User: One acidic residue draws the eye on this target, a thioredoxin family protein from Maribellus: an aspartate on a helix, within reach of an arginine on the binder. The binder is a nanobody, and the sequences are numbered straight along each chain.
Target: MIVAKNEIVSAKLENLQNKYLLEILDNSFQFNPEMRLSTVYEDTLSFIDILSKEPKLIFYFSGLTCESCVQSELLRLKGKSKDIDSDNIILLVAYENIRSLFLMCRSNEVNYPAYIILEDSFGLNADAQHLPYYFVADDYLWMKDFFAIDQNTPEITDKYLEIIFSKYFQ
Starting nanobody: EVQLVESGGGLVQAGGSLRLSCAASGSISSIGAMRWYRQAPGKQRELVASINSRGITTYVDSVKGRFTISRDNAENTLYLQMNSLKPEDTAVYYCWDPAAARIAIDYWGQGTQVTVSS

Computed backbone of the complex, before any changes:
């Protein structure tokens, strides 16, 4: 029992260390304004087309992100964003097809703008690990407040969202 | 959420001009690209013009040099100035915020009819 508990604590520490490093490495990224996106209605647009001078909170995940991890995070986001205009929150998803995005949005009752990225990824270090993440962006195209999601420390994600909503959307 | 209502259509002779308006129910300063689409009878809806938050515009080739898209964030309005109109420009015109695309609700409005007689 002591050995199993120490292994759990050690794994949690390794995840937090990795998260800390990713947040240093990926937080200085300039987006390609011409990255191609598709809506659930098959309308094609560029990444700059979903941005404005007003900041947007972006939740990114892929088809390699565990399904229960996505579901838990969508529930958290919905609970934390009740007083936030849903147009300020965007889902960017690296799925293979639009039907998968449609079904995911419907089954999770998503009421945020949601898009498929038509390239493979942003090419972040977090993408190489298939991790979901948050960031803030506007039409200046620089990464702000990058946050690698670790489902083993959900209280940190709660605090991140509270800070972001206070910082950008109050 | 911002609702968009099109107006300014009508019947006009070939070579004439119309100015379409797209009035928003709220601020458009947080909206990225805004677009005009059109749908002729029996045809699929097609993109006509787009303007992004930085004011950069794009047009379908058939309207370049004749149509001008603009946005006025202070008046919360998108415009399409249509000059040198041709019968093939006859369609219902729609304004659209592609960032508003969601599963739950289809926000295509009634549009505004433009009819160009020869």
């Amino acid at each position: 029992m002591i050995v199993a508990k120490n292994e759990i604590v050690s794994a949690k520490l390794e995840n937090l260390q990795n998260k800390y490093l990713l947040e240093i490495l990926d937080n200085s990224f300039q987006f390609n304004p011409e990255m191609r996106l598709s809506t659930v209605y098959e309308d094609t647009l560029s990444f700059i087309d979903i941005l404005s001078k007003e900041p947007k909170l972006i939740f990114y995940f892929s088809g390699l992100t565990c399904e229960s991890c996505v579901q838990s995070e969508l529930l958290r986001l919905k609970g934390k964003s009740k007083d936030i205009d849903s147009d300020n929150i965007i889902l960017l998803v690296a799925y293979e097809n639009i039907r998968s995005l449609f079904l995911m949005c419907r089954s999770n009752e998503v009421n945020y703008p949601a898009y498929i990225i038509l390239e493979d990824s942003f090419g972040l270090n977090a993408d190489a690990q298939h991790l979901p993440y948050y960031f803030v962006a506007d039409d200046y195209l620089w990464m702000k407040d990058f946050f690698a999601i670790d489902q083993n420390t959900p209280e940190i994600t709660d605090k991140y969202l509270e800070i972001i909503f206070s910082k950008y959307f109050q | 959420e911002v609702q968009l209502v099109e107006s300014g259509g009508g019947l006009v002779q070939a070579g004439g001009s119309l100015r379409l308006s797209c009035a928003a129910s709220g601020s458009i300063s947080s909206i990225g690209a805004m677009r005009w689409y059109r749908q002729a009878p029996g045809k699929q809806r097609e993109l006509v013009a787009s303007i992004n938050s930085r004011g950069i515009t794009t047009y379908v080739d058939s309207v370049k040099g004749r149509f001008t898209i603009s946005r006025d964030n202070a008046e919360n309005t998108l415009y399409l100035q249509m000059n040198s109109l041709k019968p093939e420009d006859t369609a219902v015109y729609y304004c659209w915020d592609p960032a508003a695309a969601r599963i739950a609700i289809d926000y295509w409005g009634q549009g505004t009819q433009v009819t160009v007689s020869s």
Which residues are those, and what else holds the two together?

Reply: The aspartate is the target's D87, and the arginine is the nanobody's R102, in CDR3. R102 also bonds to S86, while its neighbour I103 packs on V40, F102 and C105. In CDR1, R35 pairs with the target's D43 and D49. In CDR2, S53 and R54 both reach D139. All of this is computed: the structures and the binding outcomes here are model predictions, not measurements.

User: Start with S30W and R54N together. What are they likely to do to binding?

Reply: Likely diminish it, by a large predicted margin, so the parent stays. In the parent, S30 in CDR1 makes backbone H-bonds to the target's S52 and K56 and packs on E54. R54 in CDR2 packs on D139 and H-bonds to its backbone. The model finds no placement it trusts for the variant, so new contacts can't explain the drop. One plausible factor is that asparagine gives up arginine's positive charge beside D139, but the edits aren't separated.

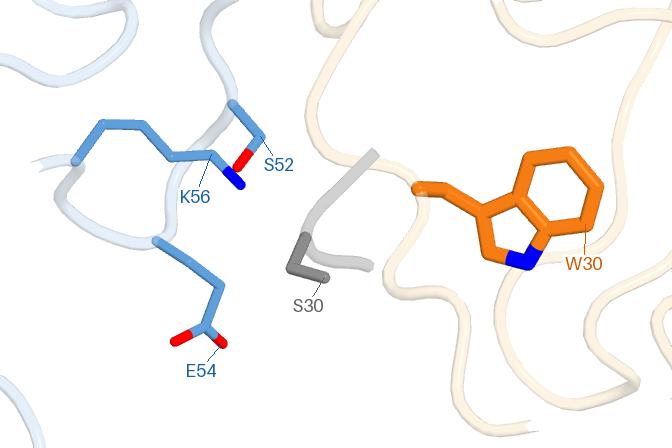
S30W modelled onto the earlier design's pose, with the old side chain in gray, the new one in orange and the target's S52, E54 and K56 in blue. The close-ups each come from a single predicted structure, whose polar contacts are dashed; the text goes by what most predictions agree on, which may be fewer bonds.

User: Consider A100H with D106K, both in CDR3. Do they raise, lower, or preserve binding to the target?

Reply: They raise it, the predictions say, and this pair becomes the new parent. A100 only grazes the target's Y115, whereas H100 packs on D87 and H-bonds to it. D106 has no lasting contact; K106 forms a salt bridge with D43 and a backbone H-bond to Y41. A positive side chain probably suits the acidic D43 better than a negative one, though the trial can't divide the credit.

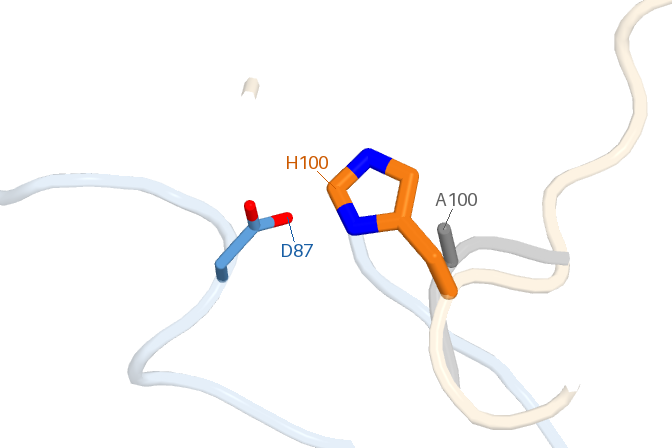
A100H beside the target's D87.

User: Now I31V in CDR1 and I105L in CDR3. Does that variant lose affinity for the target?

Reply: No, predicted affinity is about the same, and the parent is kept. V31 brushes the target's S52 just as I31 does. L105 packs on Y41, which I105 hardly meets, but the neighbouring K106 loses its own packing there and its salt bridge with D43. The added greasy contact may simply offset the lost charge pairing.

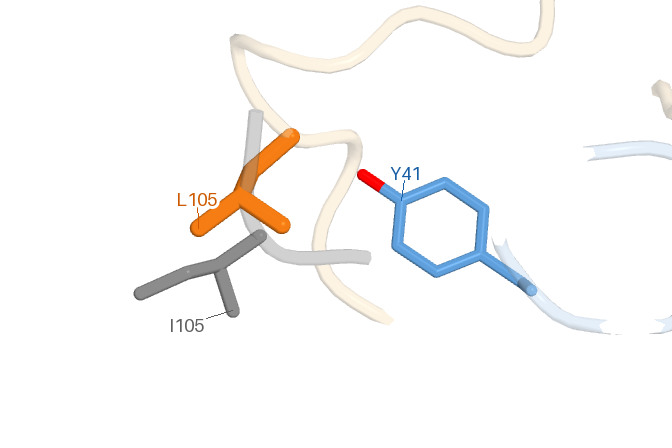
I105L beside the target's Y41.

User: What's S53R, in CDR2, likely to do to binding?

Reply: Likely diminish it, and the predicted loss is large. The parent stands. S53 is small and polar: its side chain H-bonds to D139 and to the backbone of L51, and it packs on S52, all on the target. With R53 the model offers no dependable pose. Arginine's charge could suit D139, so its size is the likelier problem in a spot filled by a serine.

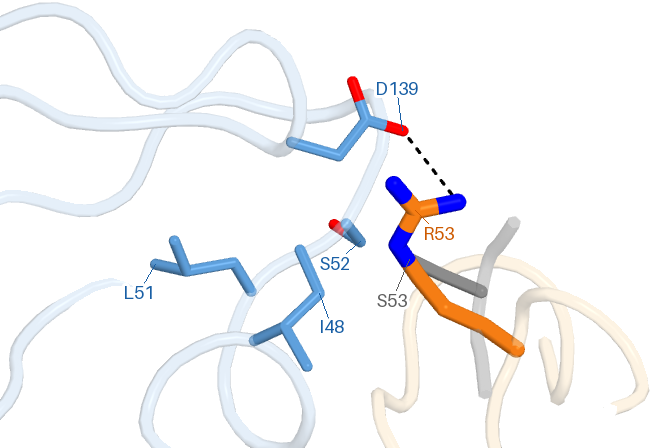
S53R with the target's I48, L51, S52 and D139.

User: Consider S30Y on its own. Does it raise, lower, or preserve binding?

Reply: It roughly preserves it, by prediction, so the parent doesn't change. Y30 still packs on the target's E54 and keeps the backbone H-bond to K56, but loses the one to S52. S29 next door drops its H-bond to E54, while CDR3 picks up contacts with A114, Y115 and N111. These gains and losses may balance. At least one large aromatic side chain is therefore tolerated here.

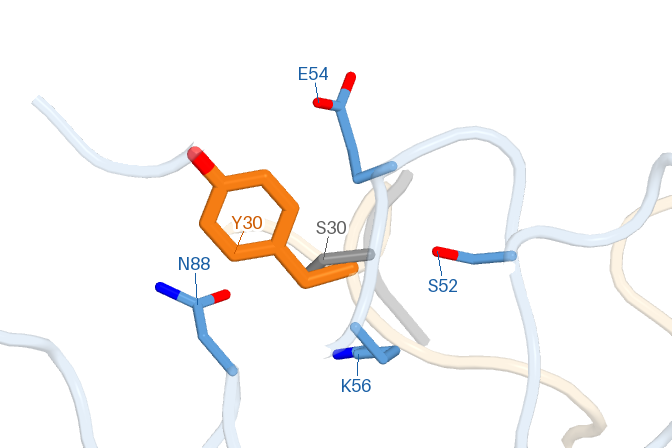
S30Y with the target's S52, E54, K56 and N88.

User: Does the S29D, I105G variant lose affinity for the target?

Reply: No, it's predicted to gain affinity, and it becomes the parent. S29 in CDR1 H-bonds to the target's E54. D29 instead makes backbone H-bonds to S52, K53 and E54. In CDR3, G105 gains a backbone H-bond to Y41, which I105 scarcely touches. Aspartate's charge sits close to the like-charged E54, so the benefit more likely comes from the backbone contacts. Which edit matters more is unresolved.

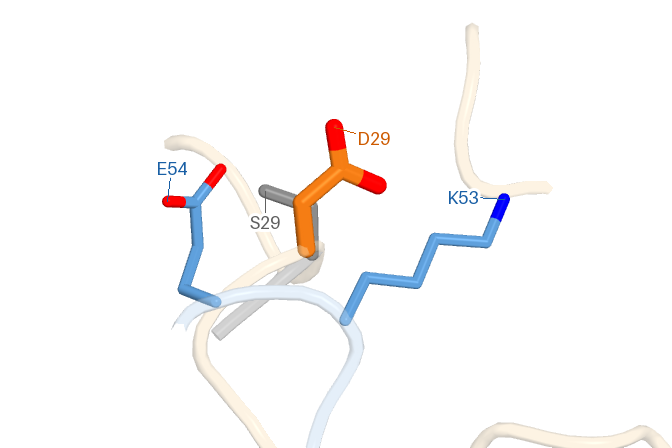
S29D beside the target's K53 and E54.

User: What are R54W and I103A likely to do to binding?

Reply: Likely diminish it, with a large predicted drop; the parent holds. R54 packs on the target's D139, and I103 in CDR3 packs on F102, C105 and R106. No reliable pose emerges for the variant, so its contacts are unknown. Tryptophan, like asparagine earlier, removes the positive charge beside D139, which may contribute. I103A could matter too.

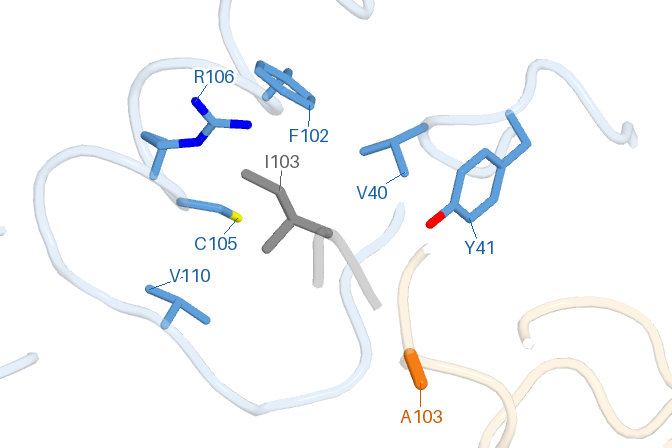
I103A modelled onto the earlier design's pose, with the target's V40, Y41, F102, C105, R106 and V110.

User: Consider A99S, in CDR3. Does it raise, lower, or preserve binding?

Reply: It raises it, and the predicted gain is large, so S99 joins the parent. A99 only skims the target's P113 and Y115. S99 packs on I50 and makes a backbone H-bond to Y115. Nearby, H100 now H-bonds to K56 and packs on P113, though S30 loses its contacts with S52 and E54. As a lone edit, A99S owns the result, but no bond from its new hydroxyl appears, so the contacts explain the size of the gain only in part.

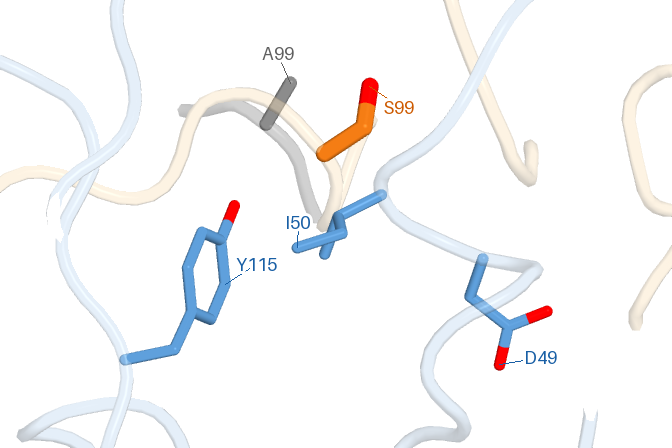
A99S with the target's D49, I50 and Y115.

User: Does the R102V variant lose affinity for the target?

Reply: Yes, affinity is predicted to be lost, and the parent remains. R102 pairs with the target's D87, H-bonds to S86 and to the backbone of N111, and packs on P113. V102 keeps the backbone H-bond to Y41 and packs on Y112 and P113. Valine has no charge to offer D87, which probably accounts for much of the loss.

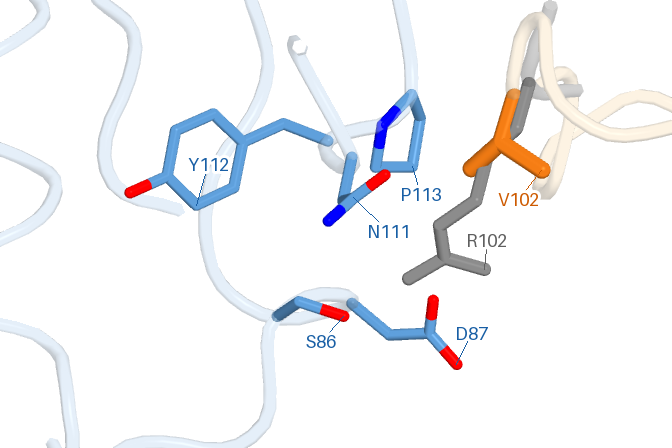
R102V with the target's S86, D87, N111, Y112 and P113.

User: What are P98V, I103P and A104T, all in CDR3, likely to do to binding?

Reply: Likely enhance it, and the triple edit becomes the parent. V98 repeats P98's packing on the target's L45 and its backbone H-bond to Y115. P103 packs on C105 alone, giving up V40, F102, R106 and a backbone H-bond to Y41. T104 packs on N111, where A104 made only slight contact with Y41. On balance contacts are lost, so they don't explain the predicted gain, and no single edit can claim it.

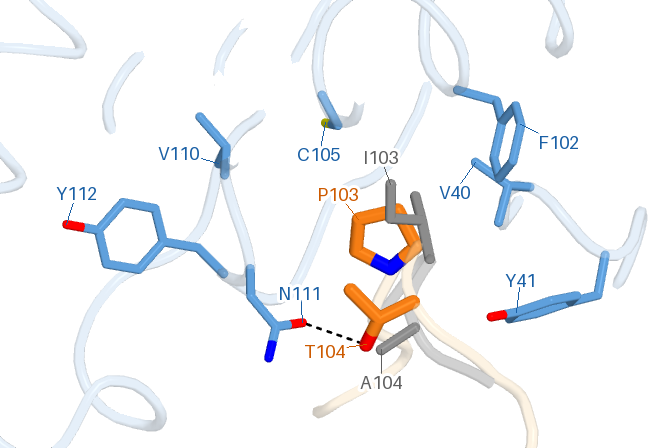
I103P and A104T with the target's V40, Y41, F102, C105, V110, N111 and Y112.

User: Consider D29Y, G32P and G105L. Do they raise, lower, or preserve binding?

Reply: They lower it, by a large predicted margin, and the parent stays. Y29 barely meets the target's K53 and E54, and D29's backbone H-bonds to S52, K53 and E54 vanish. L105 loses G105's backbone H-bond to Y41. P32 does pack on I50, L51 and S52, where G32 makes only light contact. The lost backbone bonds probably outweigh that, but the three edits can't be told apart.

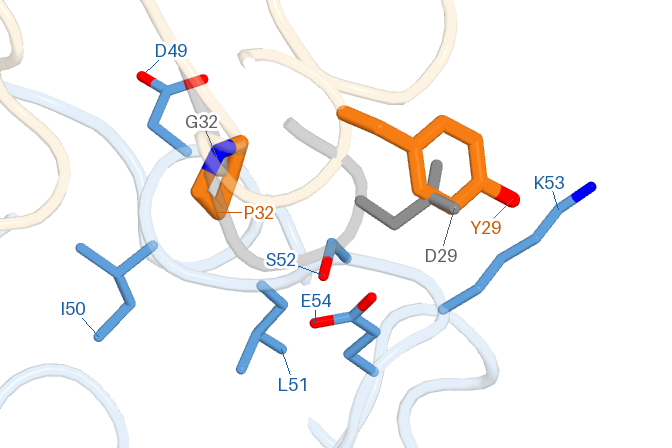
D29Y and G32P with the target's D49, I50, L51, S52, K53 and E54.

User: Does the H100R, K106D variant lose affinity for the target?

Reply: Yes, and the predicted loss is large; the parent is unchanged. R100 gains a salt bridge with the target's D87 but drops H100's contacts with K56 and P113. K106 had paired with D43 and packed on Y41, while D106 holds nothing steadily. Putting a negative charge where a positive one met D43 is a likely cause, although H100R may share the blame.

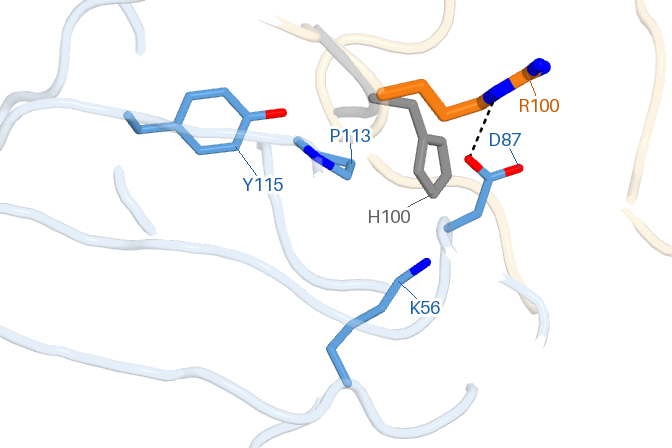
H100R with the target's K56, D87, P113 and Y115.

User: What are S53L and T104W likely to do to binding?

Reply: Likely diminish it, again with a large predicted loss, so the parent carries on. L53 only grazes the target's D49 and L51, losing S53's H-bonds to L51 and D139. W104 finds new partners, packing on C105, R106 and E109, yet D29 loses its hold on S52 and K53. Leucine's side chain can't H-bond to D139, which may be part of it; the share due to W104 is unknown.

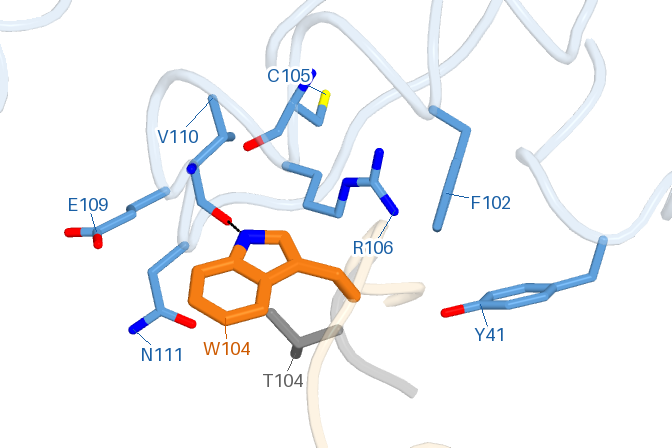
T104W with the target's Y41, F102, C105, R106, E109, V110 and N111.

User: Consider S53T, A101T and K106R. Do they raise, lower, or preserve binding?

Reply: They lower it, according to the predictions, and the parent is retained. T53 H-bonds to the target's D49 instead of L51 and D139. T101 keeps A101's backbone H-bonds to A114 and Y115, and R106 keeps every contact K106 had, including the salt bridge with D43. D29 again loses S52 and K53. Threonine's extra bulk at 53 is a possible cause, but the edits come together.

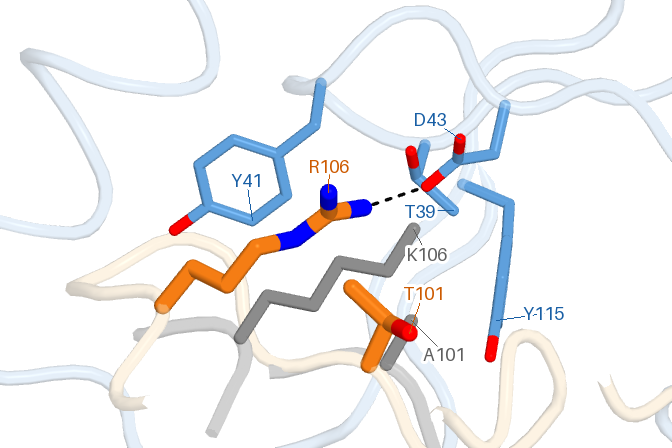
A101T and K106R with the target's T39, Y41, D43 and Y115.

User: Does the R54K, A101M variant lose affinity for the target?

Reply: No, predicted affinity is about level, and the parent stays. K54 still packs on the target's D139 but loses I48 and the H-bond to D139's backbone. M101 keeps A101's contacts and adds Y41, while K106 loses its salt bridge with D43. Lysine preserves the positive charge at 54, which may be why the change is tolerated.

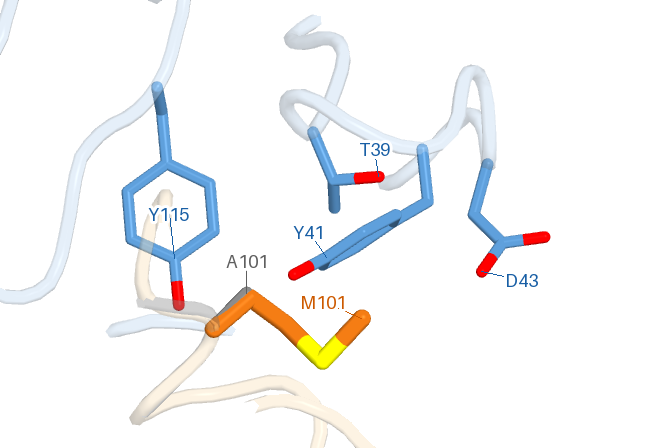
A101M with the target's T39, Y41, D43 and Y115.

User: What's N52Y, in CDR2, likely to do to binding?

Reply: Likely diminish it, by a large predicted margin, and the parent is kept. N52 only skims the target's I48 and D49. Y52 packs on D49, and R35 regains a salt bridge with D43, but D29 loses its backbone H-bonds to S52 and K53. The bulkier ring may disturb how the neighbouring loops sit.

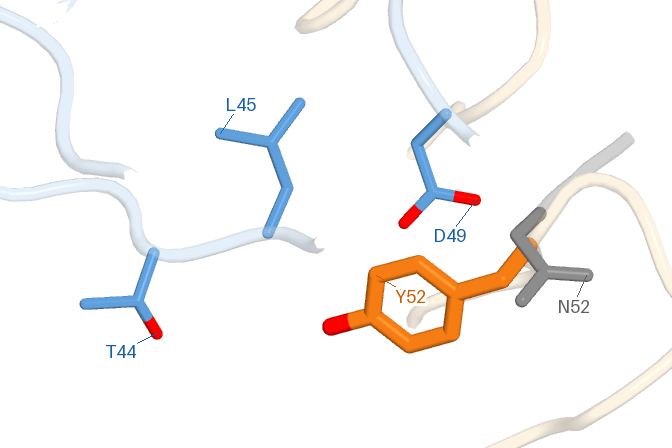
N52Y with the target's T44, L45 and D49, the old binder laid onto the new pose.

User: So which design comes out best overall?

Reply: The parent formed by P98V, I103P and A104T, which also carries S29D, A99S, A100H, I105G and D106K. Its predicted binding is far better than the starting design's.
Final nanobody: EVQLVESGGGLVQAGGSLRLSCAASGSIDSIGAMRWYRQAPGKQRELVASINSRGITTYVDSVKGRFTISRDNAENTLYLQMNSLKPEDTAVYYCWDVSHARPTGKYWGQGTQVTVSS

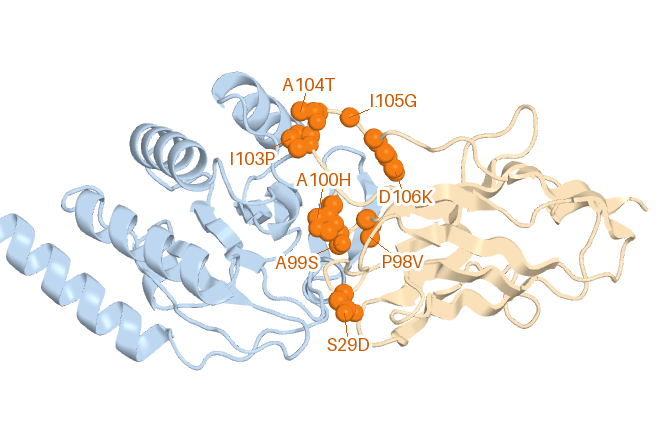
The whole final complex, target in pale blue and binder in pale orange, with the side chains that differ from the start as orange spheres.

User: What does this target want from a binder, then?

Reply: The predictions favor positive side chains facing its acidic residues. R102 against D87 is the clearest case, since R102V was tested alone. K106 near D43 and a positive residue at 54 near D139 fit the same idea, though their evidence comes from combined edits. At 53, keep a small serine: arginine alone is predicted to do badly, and leucine and threonine fared poorly in company. At 99, serine is strongly favored over alanine. At 52, avoid tyrosine in place of asparagine. Position 29 seems to work through backbone H-bonds to S52, K53 and E54, so aspartate is the choice there, with some doubt about its own share. Position 30 accepts serine or tyrosine. H100, G105 and the V98, P103, T104 set belong to favored combinations, so keep them, but don't treat any one of them as proven on its own.